# Fitting a minibinder to an Actinomadura protein

The surface this binder covers is made of a strand, the acidic loop that follows it, and a neighbouring helix. It belongs to a tRNA adenosine deaminase-associated protein from Actinomadura, possibly just one domain of it. The binder is a 71-residue miniprotein that meets this surface with its first helix. All the structures and binding changes here are computational predictions, not laboratory observations.

Target sequence: MHTFAAVFARAPEGWSGAETPLDEAEDVADVADLMRGVAAETAGDPVLLLVEEDDDWFGVLRMDAMGEPRAYVSAVRDDGLGALFRPLFEDVPTGSAGGDPAVLRDLGVDPARLGDLGDRALPGDPLGALAELAGFADEFDRLRDA

Starting binder: NRLGYTEGEQREILAQLSSLMLFLWIMIQMVKIKIKKNKGISKDTTELEEELAELQEMLAEAEEMYAEVAA

In silico complex, binder last:
């Protein structure tokens, strides 16, 4: 089992990112509090949390300075890391995509592209593709390839 | 810059320090969550508080280095 979780914040100086172990987060409120703190520490807007579990599913949570938080997961899961985010998608059947596929549209990730990455039939690196499209590939690669 | 780095070297070092500082800050928040959870169930927090102090010291050192490189 291999999990990846990292935050990325777009500050005035550019993007910065760091791995974010979620082992001690008990619910999505803990994650939201963390992301709000990252926004304050970096002057970041937006702040993104990118998550991935094995070759199974990925997710994006987004917090803006103005507006409500948004999220997208390629598949809703009941166990593992996915269980942490399950309450955001109560009405979505397990295994189905959940949330807002337009979550990164203003950053250059078309909703159809995001949906295609989530409905993959072949192995790939969907978070790497998102980072490249949204403009923080260097920051993402530094964390993934370390 | 005053430490003898080229602008490219300075920029790369500052980027690495920024990433390190953010990571340390996040780890500090995670340890704080563990401490709060353990106190809520009356579980010992001594080792976690020692870890927190170490992380805070590391963050302070990274912040100092960032300031020296940025000057």
């Amino acid at each position: 089992m291999h999990t990846f979780a990292a935050v990325f914040a777009r500050a005035p100086e550019g993007w910065s990112g760091a791995e974010t172990p979620l082992d001690e987060a008990e619910d999505v409120a803990d994650v939201a509090d963390l992301m709000r703190g990252v926004a304050a520490e970096t002057a970041g807007d937006p702040v993104l949390l990118l998550v991935e579990e094995d070759d199974d599913w990925f997710g994006v949570l987004r917090m803006d300075a103005m507006g409500e938080p948004r999220a997208y997961v390629s598949a809703v899961r009941d166990d593992g890391l996915g269980a942490l985010f399950r309450p955001l998608f109560e009405d979505v059947p397990t295994g189905s995509a959940g949330g807002d596929p337009a979550v990164l549209r203003d950053l250059g990730v078309d909703p159809a592209r995001l949906g295609d990455l989530g409905d993959r039939a072949l192995p790939g690196d969907p978070l790497g593709a998102l980072a490249e499209l949204a403009g923080f590939a260097d920051e993402f690669d530094r964390l993934r390839d370390a | 810059n005053r430490l003898g780095y080229t602008e490219g070297e300075q920029r790369e070092i500052l980027a690495q320090l920024s990433s390190l500082m953010l990571f340390l800050w996040i780890m500090i928040q995670m340890v704080k969550i563990k401490i709060k959870k353990n106190k809520g169930i009356s579980k010992d927090t001594t080792e976690l508080e020692e870890e927190l102090a170490e992380l805070q010291e590391m963050l302070a050192e990274a912040e100092e280095m960032y300031a020296e490189v940025a000057a």

Each step makes one substitution in the parent sequence, the best binder up to that point, and is judged against it.

1. Does F23Y do anything to binding at all? Not really, it's predicted to be neutral. The binder's F23 only grazes A18 and E19 on the target's strand, and tyrosine does the same, so the added hydroxyl gains no partner. The parent sequence keeps F23.

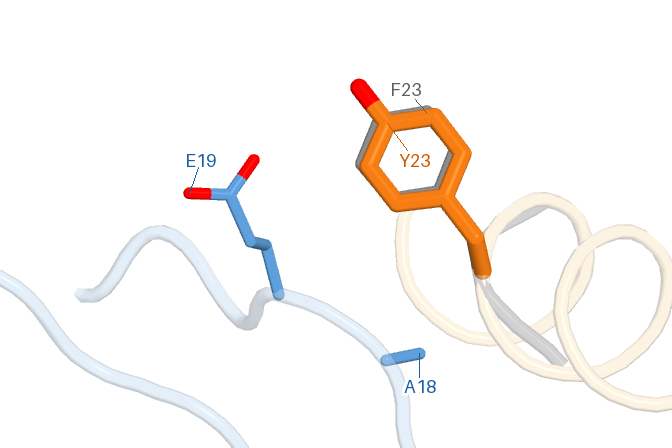
F23Y beside target A18 and E19, with the old side chain in gray, the new one in orange and the target's residues in blue. The close-ups each come from a single predicted structure, whose polar contacts are dashed; the description keeps to bonds found in a majority of the models.

2. Does W25Y weaken the interaction between the binder and the target? No, the modelled interaction is essentially unaffected. The binder's W25 lies against G37, V38 and E41 on the target's helix and hydrogen-bonds to E41. Tyrosine covers the same residues without that bond, which suggests the bond is worth little. W25 stays.

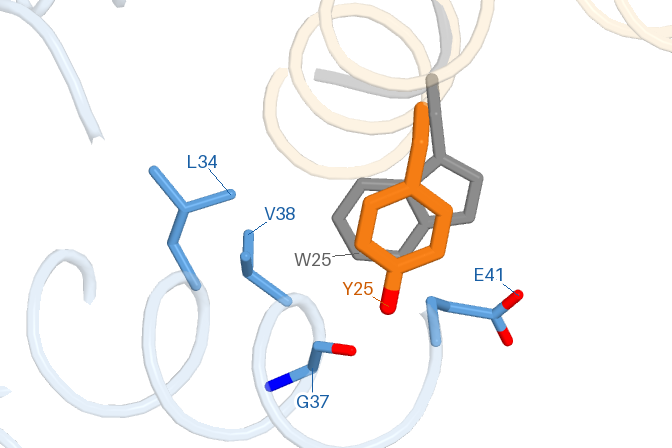
W25Y with target L34, G37, V38 and E41.

3. What's the predicted effect of I26V on binding? Negative. The binder's I26 sits against target T20 and L34, where loop and helix meet. Valine reaches both too, but with one carbon fewer it probably fills the space less snugly. The parent sequence keeps isoleucine.

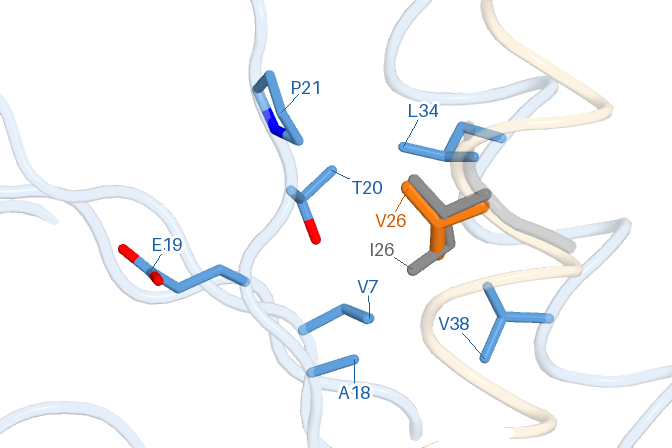
I26V among target residues including A18, T20, L34 and V38.

4. Is K37I a neutral change as far as binding goes? No, it's predicted to be detrimental. The binder's K37 forms a salt bridge with E26 in the target's acidic loop. Isoleucine still touches E26 but cannot pair with its charge, the likely reason for the loss. Lysine stays.

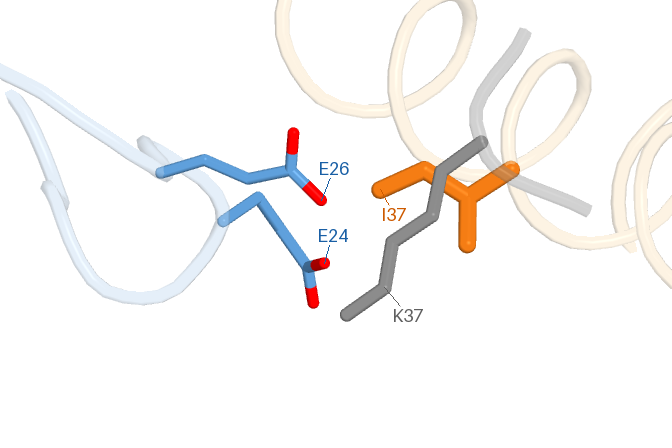
K37I next to target E24 and E26.

5. Does S19A make any difference to binding? Yes, it weakens it in the model. The binder's S19 hydrogen-bonds to the backbone of target G17, whereas alanine only brushes G17 and A18. The binder's L22 also loses contact with target V38, so the cost may not come from the missing hydroxyl alone. The substitution is dropped.

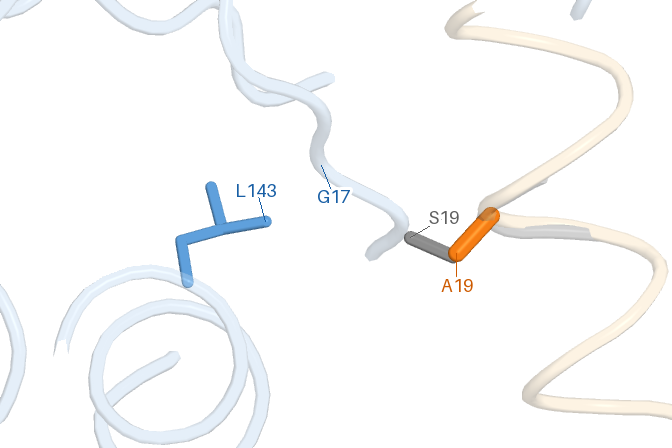
S19A with target G17 and L143.

6. Does M30W weaken the interaction? No, the predicted interaction tightens greatly. The binder's M30 rests on target L34 alone. Tryptophan keeps that contact, spreads over target P21, E24, A25 and D30, and hydrogen-bonds to T20 and the backbone of P21. A broad ring with a hydrogen-bond donor seems well suited to a site that mixes nonpolar surface with exposed loop oxygens. M30W joins the parent sequence.

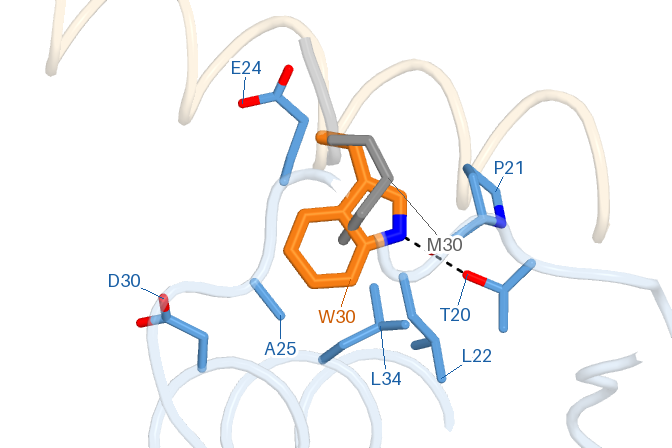
M30W with target T20, P21, E24, A25, D30 and L34.

7. What is W25T expected to do for binding? Help. Threonine still meets target V38 and E41, though it gives up the G37 contact and the hydrogen bond to E41. Nearby, the binder's I26 trades target V38 for A18, its Q29 reaches target G37, and its I33 reaches target D33. Removing the bulky ring may let the helix settle more closely. W25T is carried forward alongside M30W.

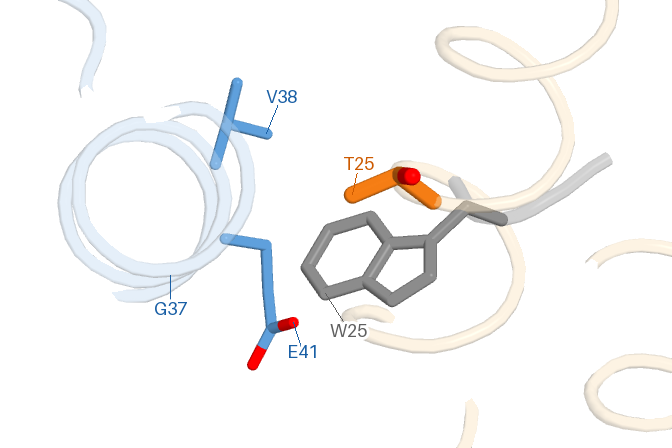
W25T against target G37, V38 and E41.

8. Is W30N a neutral change? No, it's predicted to be highly detrimental. Asparagine makes only glancing contact with target T20, P21 and L34, losing both of tryptophan's hydrogen bonds and its broad coverage of the loop. It can donate hydrogen bonds in principle, but is apparently too short to make them here. W30 stays.

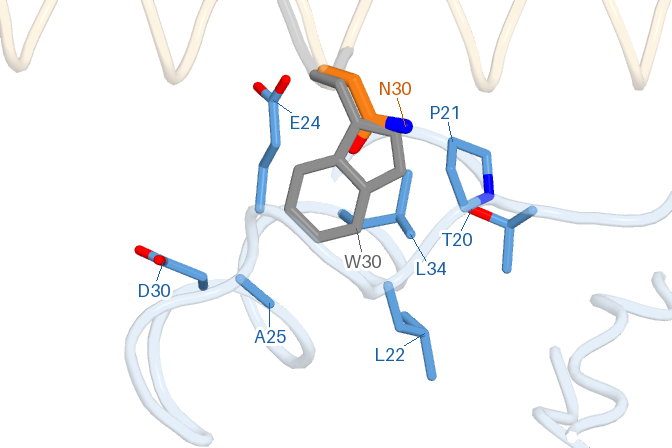
W30N with target T20, P21, E24, A25, D30 and L34.

9. Does S19A do anything to binding in the current parent sequence? Not really, the prediction is neutral this time. As in step 5, the hydrogen bond to target G17 gives way to a faint touch on G17 and A18, but now no other contact is lost. With W30 and T25 in place, the interface may depend less on this serine. The parent sequence is unchanged.

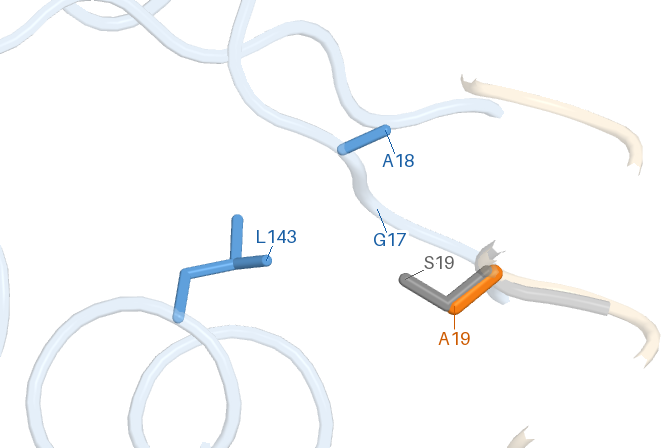
S19A beside target G17, A18 and L143.

10. Does I26Y weaken the interaction? Yes, it's predicted to weaken it sharply. The binder's I26 now nestles among target V7, A18, T20 and L34. Tyrosine keeps T20 and L34 but leaves V7 and A18 for P21, hydrogen-bonding to its backbone. The binder's W30 loses its bonds to target T20 and P21, forming one to E24 instead, and the binder's M27 comes off P21. The larger ring seems to disrupt its neighbours' hold on the loop, so I26 stays.

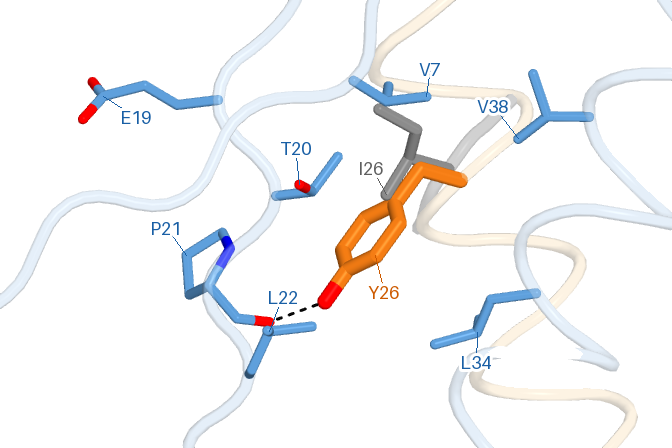
I26Y among target residues including V7, T20, P21 and L34.

11. What's the effect of L22D on predicted binding? Strongly negative. The binder's L22 lies along S16, G17 and A18 of the target's strand, while aspartate hardly reaches S16 and A18. The binder also loses the hydrogen bond from its S19 to target G17, and the contacts of its W30 with target P21 and its K37 with target E26 are reduced. A short, charged side chain is probably a poor replacement for leucine's nonpolar cover. Leucine remains.

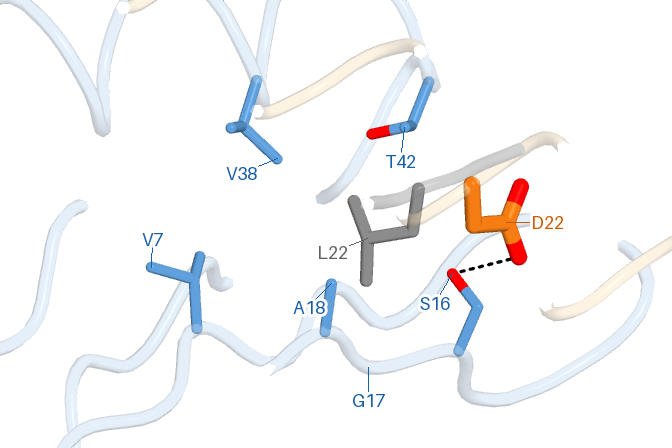
L22D with target V7, S16, G17, A18 and V38.

12. Is K37R neutral as far as binding goes? Yes, according to the model. In this parent sequence, the binder's K37 forms salt bridges with target E26 and D30. Arginine preserves both and adds a hydrogen bond to the backbone of target E24, with no clear benefit. Together with step 4, this suggests that the positive charge is what counts. K37 is retained.

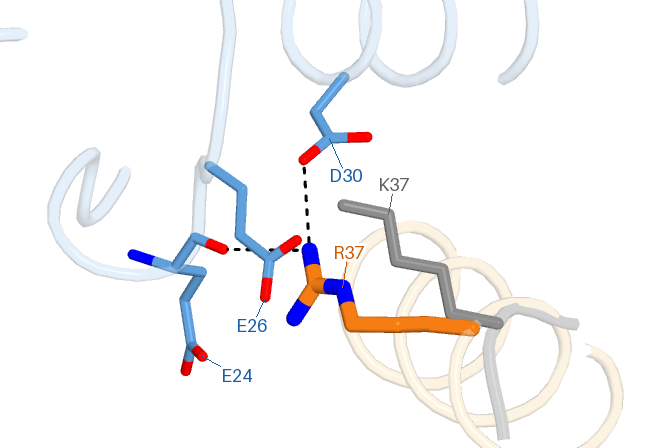
K37R facing target E24, E26 and D30.

13. Does Q29E change binding at all? Not really, the computed result is about the same. The binder's Q29 contacts target L34 and G37. Glutamate keeps only G37 and brings a negative charge near target E41, and the binder's I26 loses touch with target L34. However, the binder's K32 gains a salt bridge to E41, which may offset these costs. Q29 stays.

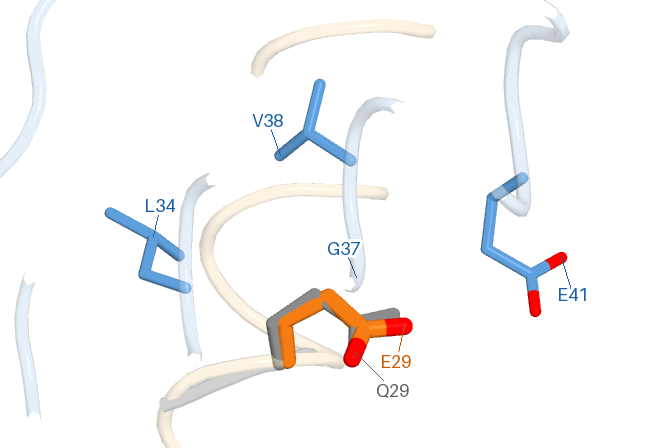
Q29E with target L34, G37, V38 and E41.

14. Does S19K weaken the interaction? No, it's predicted to be essentially unaffected. Lysine gives up the hydrogen bond to target G17 and leans on target L143 instead, while the binder's A15 comes to rest against target R142. As in step 9, the serine's bond looks dispensable in this parent sequence. With nothing gained overall, S19 remains.

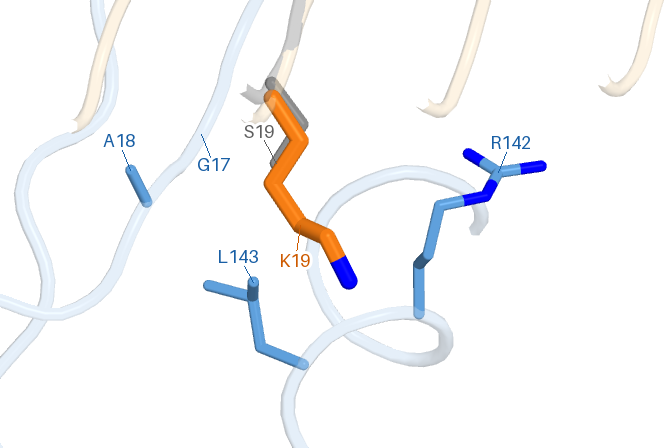
S19K near target G17, A18, R142 and L143.

15. What effect is L22Q expected to have on binding? A strongly negative one. Glutamine keeps leucine's contacts with target S16 and G17 and even hydrogen-bonds to the G17 backbone, but it loses A18. The binder's S19 no longer bonds to G17, and its M27 slips off target P21. Since a neutral polar residue fares badly just as aspartate does, the site probably needs a hydrophobic side chain. L22 stays.

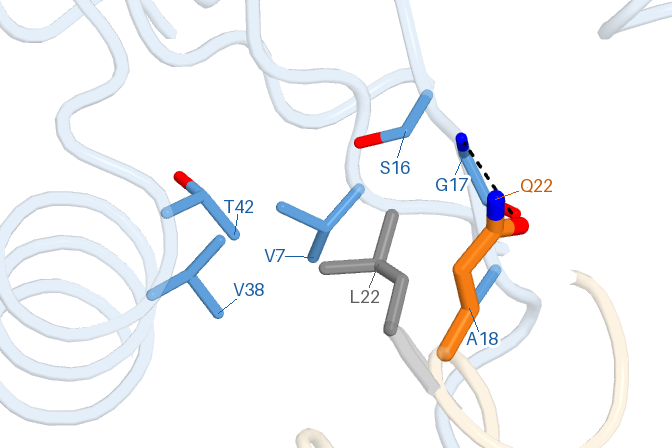
L22Q with target V7, S16, G17, A18 and V38.

16. Is A15K a neutral change? Yes, it's predicted to be. The binder's A15 sits at the rim of the interface, just skimming target R142. Lysine comes within reach of target D138 as well, but touches both only lightly and forms no salt bridge. The parent sequence keeps alanine.

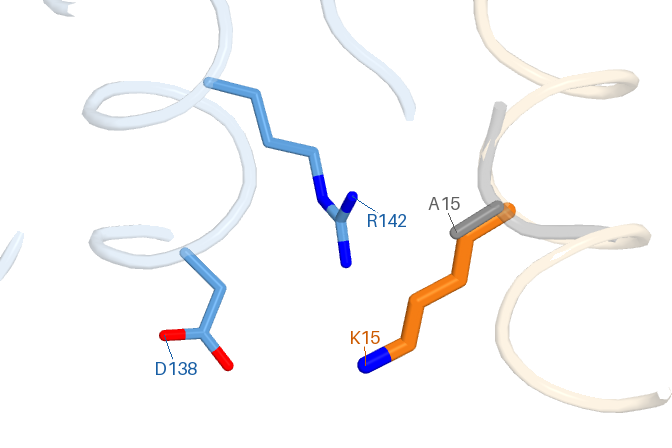
A15K beside target D138 and R142.

The best design overall is the starting binder with W25T+M30W. Its modelled interface is a confident one, and its predicted binding is far better than at the start.

Final binder: NRLGYTEGEQREILAQLSSLMLFLTIMIQWVKIKIKKNKGISKDTTELEEELAELQEMLAEAEEMYAEVAA

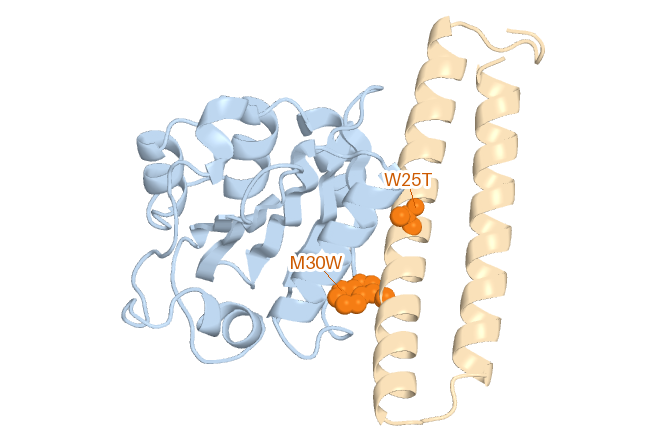
The final complex, with the target in pale blue, the binder in pale orange and the side chains that differ from the start as orange spheres.

So what does this target want from a binder? The predictions favor a helix anchored by three hydrophobic side chains. Binder position 30 does best with tryptophan, which spans the target's loop and L34 while hydrogen-bonding to T20 and P21. Position 26 suits isoleucine, which fits among target V7, A18, T20 and L34. Position 22 suits leucine, lying along the target's strand from S16 to A18.

Around that core, the predictions favor a small threonine over tryptophan at binder position 25, facing the target's helix, and lysine or arginine at position 37 to pair with target E26 and D30. Binder positions 15, 23 and 29 tolerate the substitutions tried, as does 19 once W30 and T25 are present. The changes to avoid, on the same computed evidence, are polar or acidic residues at 22, shrinking or enlarging 26, a short polar side chain at 30, and removing the positive charge at 37.